# Substitutions in a minibinder directed at an acyltransferase

The binder covered a mostly helical surface near the N-terminus of the target acyltransferase sequence, rich in isoleucine, leucine and aromatic side chains. All structures and binding changes described here were computed predictions, not laboratory measurements.

Target sequence: MIQRIYSILYRITANLFPDSYCYVSFLGKSYHISIGLKYRRFLAKHIIKKCGKEVNIERHSHFGRNIVLGDYSGIGSRCHVPNGVVIGSHVMMGPEVVFYVRNHLFSRLDVPMCQQGFGEVKPIVIEDDVWIGRRVIILPGVTIGRGSVIGAGAVVAKDIPPYSVAVGNPCKVVRNRINNGI

Starting minibinder (71 residues): SHVERGRQAHKAAARQSVKEAIEAIQFPKKSKKLEKLKEETLDKIQKAKSVLEQQLIMMEFTLKVIDIAAN

A model of the two together, with the target as the first chain:
């Protein structure tokens, strides 16, 4: 019962508060106010079963109750983070990131595709210290390795090794952060 | 001024959005306390003099809803 109250309050009110970097003018001075950040965090910690400390959730994001959101990690504006996504600690996630944890089935030719349903959930894992750029799409079953950077607009269809810089559609590793000095 | 006109328009839009949100809430169980709280909160929002005050009133509402629902 109380969990439904937190979810209702989030759905109705959380997005009325500004994003994390909102300034308010008062008496001729500008003040940095993180009320929206703190408000969304407070409600989300009572909704997400495995929610870390000091998480940041921006406006208009959609997230499942059964995701994992590690310490000091964020969900950017208008992201879609369904159940089956595991997010480690210190993850930076830009706006409009979308995760797909399962595919619609389409192998039958004798039934319209819209009537074939969905395959099994293939969990997505974002390891610690990953930076995900704006408008990245992450496909079912992908693991993004610790310390990796995913360029804006990428479509990640395969695992990304640790400490990689990966870009594009399809997303490909273009650098390794460990070997950057080469 | 141009800045003041923009500020007043923002305040009015924010007030309307907050009022609509509070009015739209449907609680799982009937509660005279919760309905009274909604009415009191709507009155405070109408009288609020700034967007920040509206936000603080909404936070207070949220905490009171949680408190009532927990008991």
């Amino acid at each position: 019962m109380i969990q439904r109250i937190y979810s209702i309050l989030y759905r109705i009110t959380a997005n009325l508060f500004p994003d994390s970097y909102c300034y308010v003018s008062f008496l001729g001075k500008s003040y940095h106010i993180s009320i929206g950040l703190k408000y969304r965090r407070f409600l989300a910690k009572h909704i997400i079963k495995k929610c870390g400390k000091e998480v940041n959730i921006e406006r208009h994001s959609h997230f499942g109750r059964n995701i994992v959101l590690g310490d000091y990690s964020g969900i950017g504006s208008r992201c879609h983070v369904p159940n089956g996504v595991v997010i480690g600690s210190h993850v930076m996630m830009g706006p409009e990131v979308v995760f797909y944890v399962r595919n619609h089935l389409f192998s039958r030719l004798d039934v319209p595709m819209c009537q074939q349903g969905f395959g099994e959930v293939k969990p997505i894992v974002i390891e610690d210290d990953v930076w995900i750029g704006r408008r990245v799409i992450i496909l079912p079953g992908v693991t993004i390795g610790r310390g990796s950077v995913i360029g804006a607009g990428a479509v990640v269809a395969k695992d990304i090794p640790p400490y990689s810089v990966a870009v594009g559609n399809p997303c490909k590793v273009v650098r390794n952060r460990i070997n950057n000095g080469i | 001024s141009h800045v003041e006109r923009g500020r007043q328009a923002h305040k009015a839009a924010a007030r309307q959005s907050v009022k609509e949100a509070i009015e739209a809430i449907q609680f799982p169980k009937k509660s005279k306390k919760l309905e009274k709280l909604k009415e009191e909160t709507l009155d405070k929002i109408q009288k609020a003099k700034s967007v920040l005050e509206q936000q603080l009133i909404m936070m207070e509402f949220t905490l009171k809803v949680i408190d009532i629902a927990a008991n």

In the starting model, binder helix 3 laid Q55, M58 and M59 against target F17, and L63 and I66 against target F42. Between these groups, binder T62 formed a hydrogen bond with target Y39. Binder A21 in helix 1 and I25 in the following loop met target I12, while binder P28 and K29 lay against the target's N-terminal end. Each mutant was made from, and compared with, the running best, initially this design.

## 1. A21E

A21E, in binder helix 1, was predicted to impair binding. The alanine had rested against target I12, whereas the glutamate mutant could not be placed reliably on the target. A longer, charged side chain was probably hard to accommodate against this nonpolar patch, and A21 was retained.

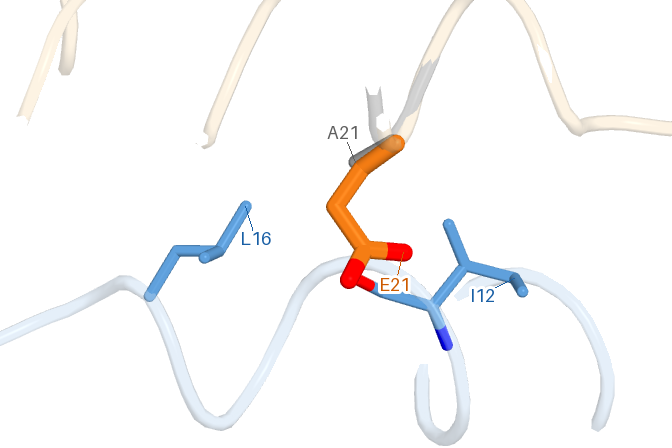
A21E laid onto the earlier pose, with the old side chain in gray, the new one in orange, and target I12 and L16 in blue. Dashes in these pictures mark polar contacts in a single prediction; the discussion ignores those that don't recur across predictions.

## 2. V18I

The helix 1 substitution V18I left predicted binding essentially unchanged. Valine and isoleucine both only grazed target L16, so the extra carbon apparently found little surface to cover. The starting design remained the running best.

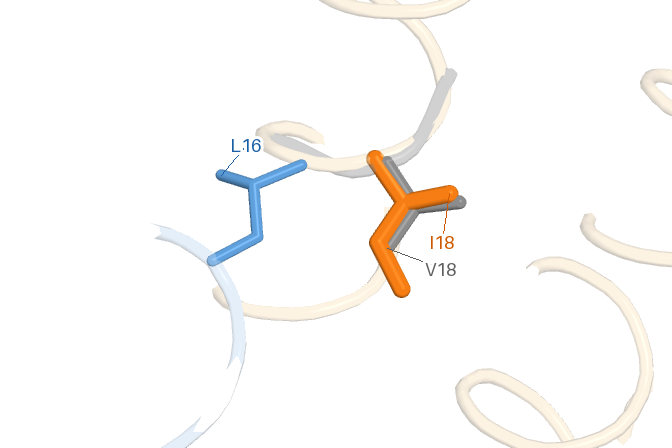
V18I beside target L16.

## 3. F61N

In helix 3, F61N produced a large predicted loss and was discarded. The phenylalanine had made only marginal contact with target L9, yet no dependable binding mode emerged without it. That contact did not explain the size of the effect; the ring may instead have supported the binder's own fold.

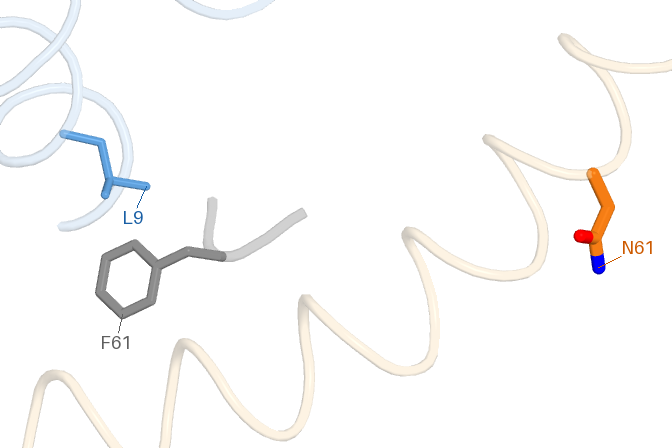
F61N superimposed on the earlier pose, near target L9.

## 4. A21Q

A21Q was predicted to impair binding severely. Where alanine had fitted against target I12, glutamine left the arrangement of the complex uncertain. Because glutamine is neutral, charge alone could not account for both results at this position, and size or polarity was the likelier shared problem. Alanine was again kept.

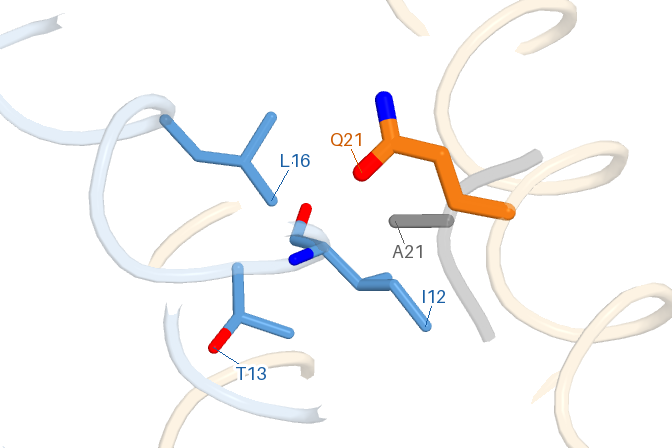
A21Q with target I12, T13 and L16.

## 5. I66E

A large predicted loss followed from I66E, near the end of helix 3. Isoleucine had nestled among target Y6, L9 and F42, and the mutant had no well-defined position on the target. Burying a carboxylate among these side chains would presumably strip it of water without supplying a countercharge. I66 stayed in place.

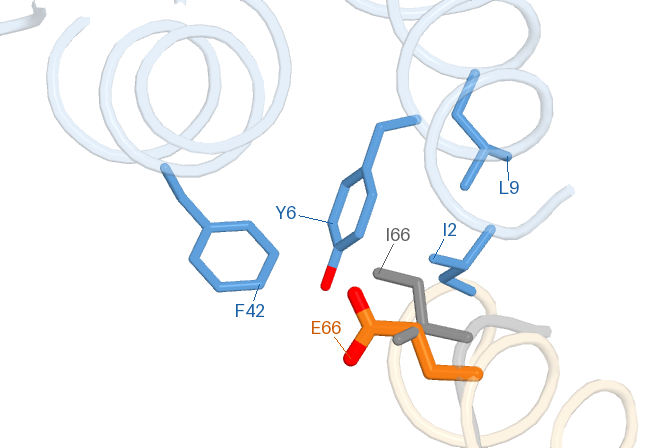
I66E laid onto the earlier pose, among target I2, Y6, L9 and F42.

## 6. S17V

S17V, in helix 1, was predicted to improve binding. Like serine, valine only brushed target L16, and the contacts changed elsewhere. Binder A24, F27 and T62 gained packing against target I12, I5 and L9, respectively, while binder P28 lost target R4, I5 and I8. A nonpolar residue may have helped the binder settle differently on this hydrophobic face. The mutant became the running best.

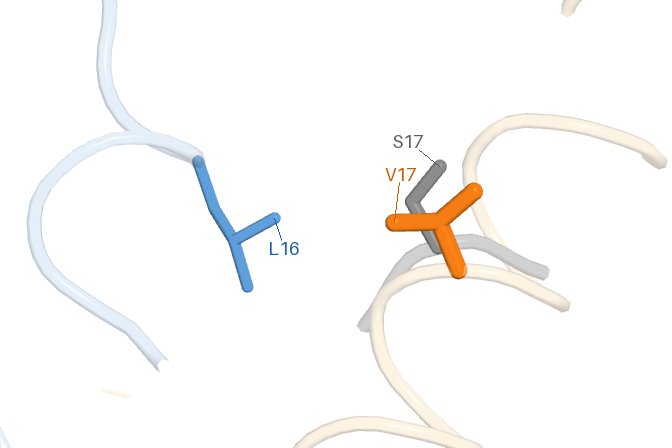
S17V beside target L16.

## 7. T62S

On the S17V background, T62S in helix 3 gave a large predicted loss. Threonine had packed against target L9 and Y39 and hydrogen-bonded to the latter, but the serine mutant could not be positioned with confidence. Serine keeps the hydroxyl and lacks the methyl group, which suggested that the methyl helped seat this part of the helix. The substitution was not kept.

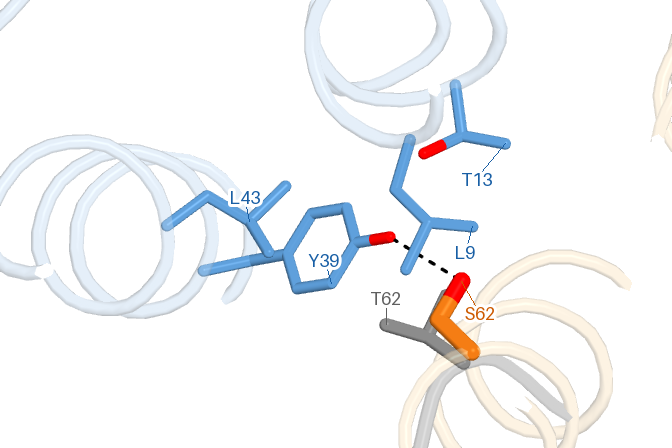
T62S with target L9, T13, Y39 and L43.

## 8. Q55M

Q55M, in helix 3, brought a predicted gain. Glutamine had contacted target F17, and methionine kept that contact while also reaching target P18 and I35. Its flexible, nonpolar chain probably suited this cluster better than an amide did. Elsewhere, binder P28 regained target R4, I5 and I8, while binder A24, F27 and M58 lost their packing against target I12, I5 and T13, respectively. S17V+Q55M became the running best.

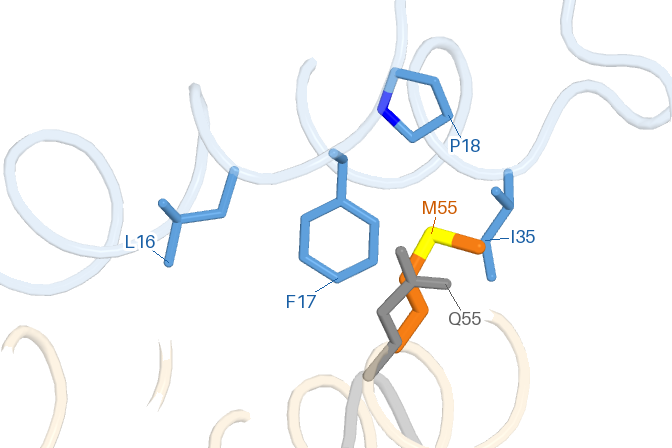
Q55M with target L16, F17, P18 and I35.

## 9. F61Y

The helix 3 substitution F61Y was predicted to impair binding greatly and was dropped. Phenylalanine had scarcely touched target L9, and with tyrosine the modelled complex became unreliable. Tyrosine preserves the ring but, like asparagine, introduces a polar group. Both results were consistent with a need for a fully nonpolar residue, perhaps within the binder's core.

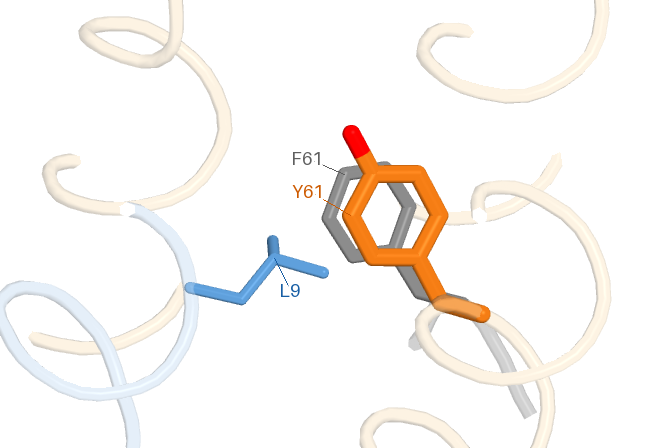
F61Y near target L9.

## 10. T62S

Made this time on S17V+Q55M, T62S resulted in a predicted loss, smaller than before. Serine preserved both the hydrogen bond and the packing with target Y39 and added contact with target L9, while binder P28 lost target M1. These contacts did not readily explain the loss, but they suggested that the hydrogen bond was not threonine's whole contribution. T62 was retained.

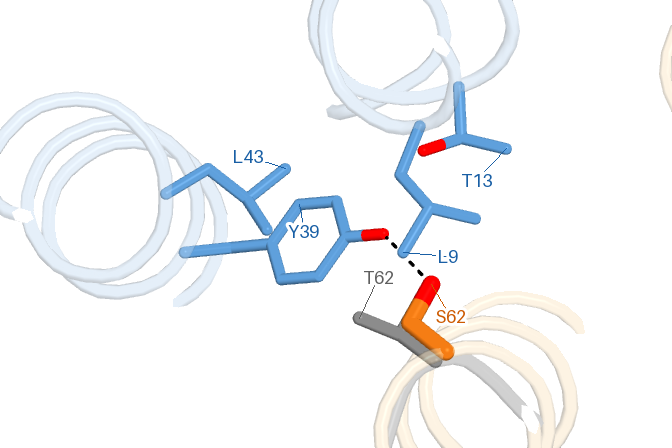
T62S amid target L9, T13, Y39 and L43.

## 11. H10F

In helix 1, H10F yielded a predicted gain. Histidine had made no consistent contact with the target, whereas phenylalanine lay against target L16. Binder V17 now engaged target I12 and T13, binder I25 exchanged target I12 for I5, and binder P28 lost target M1 and R4. The more hydrophobic ring plausibly anchored helix 1 along the target. H10F+S17V+Q55M was carried forward as the running best.

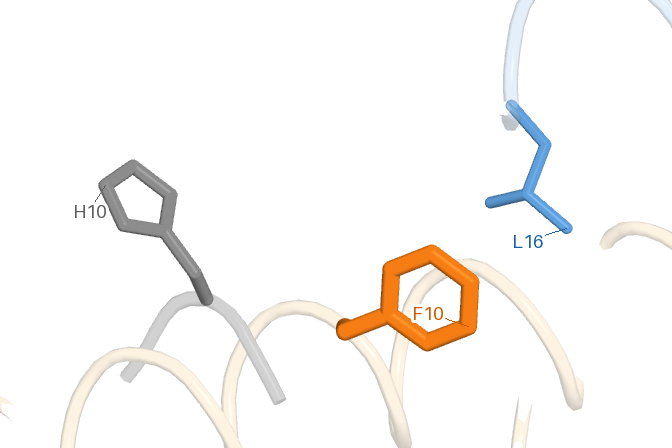
H10F beside target L16, with the old binder laid onto the new pose.

## 12. M59H

M59H, in helix 3, caused a large predicted loss. Methionine had bridged target F17 and Y39, but histidine kept only the tyrosine contact. The binder shifted, separating its F10 from target L16 and its V17 from target I12 and T13. A rigid, polar ring apparently could not fill the space that methionine had occupied, and M59 was kept.

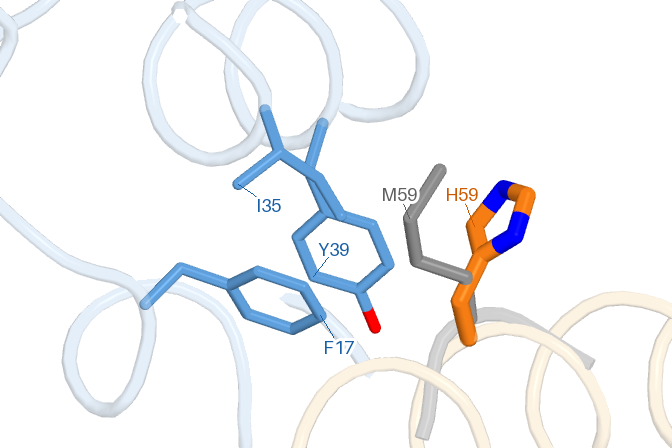
M59H with target F17, I35 and Y39.

## 13. A24V

A24V, in helix 1, was predicted to be roughly neutral for binding. Valine turned alanine's glancing contacts with target I8 and I12 into closer packing, and binder E20 and A21 also gained contact with target I12. Additional contacts therefore did not guarantee a predicted gain, and the running best was unchanged.

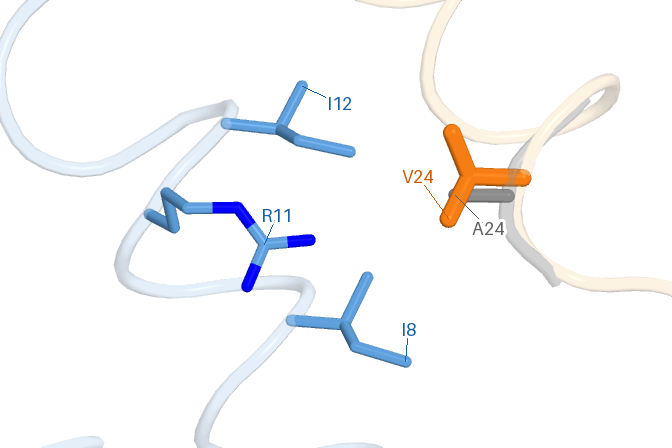
A24V with target I8, R11 and I12.

## 14. V17L

V17L was predicted to impair binding sharply. Valine had sat against target I12 and T13, whereas leucine made no persistent target contact. Binder F10 lost target L16, binder I25 moved from target I5 and I8 to I12, and binder M58 gained target T13. The longer side chain probably did not fit where valine had, unsettling helix 1 and the adjoining loop. V17 was retained.

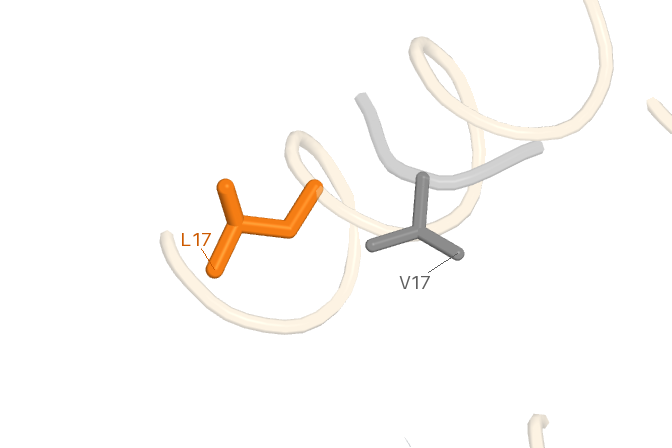
V17L with the old binder laid onto the new pose and no target residue close enough to be drawn.

## 15. L63F

In helix 3, L63F made no appreciable difference to predicted binding. Leucine and phenylalanine each rested against target F42, suggesting that either nonpolar side chain sufficed and that an aromatic pairing added little. The substitution was not adopted.

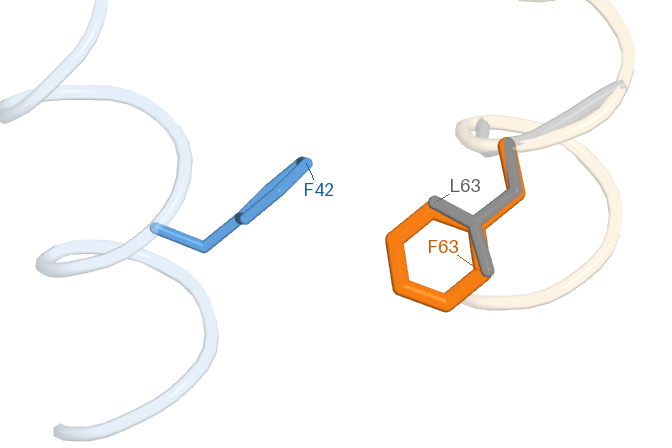
L63F beside target F42.

## Final design and interface preferences

The best design overall was H10F+S17V+Q55M, which showed a large predicted gain over the start and a confidently modelled interface.

Final sequence: SHVERGRQAFKAAARQVVKEAIEAIQFPKKSKKLEKLKEETLDKIQKAKSVLEQMLIMMEFTLKVIDIAAN

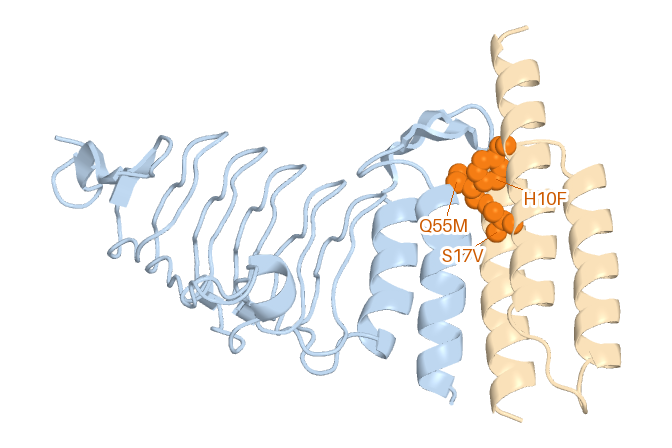
The final complex, with the target in pale blue, the binder in pale orange and the side chains that differ from the start as orange spheres.

The predictions favored a nonpolar binding face with closely fitted side chains. In binder helix 3, this meant methionines at 55 and 59 around target F17, threonine at 62 hydrogen-bonded to target Y39, leucine or phenylalanine at 63 against target F42, and isoleucine at 66 among target Y6, L9 and F42. In helix 1, they favored phenylalanine at 10 against target L16 and a compact valine at 17 against target I12 and T13. Binder I25, F27, M58, V65 and A69 completed the interface but were not varied.

The predictions also favored keeping binder A21 small and F61 nonpolar, although neither was a main contact in the final model. They disfavored the polar or charged replacements tried at binder positions 21, 59, 61 and 66, as well as trimming T62 to serine or enlarging V17 to leucine. Extra hydrophobic bulk at binder positions 18, 24 and 63 was tolerated but brought no predicted gain.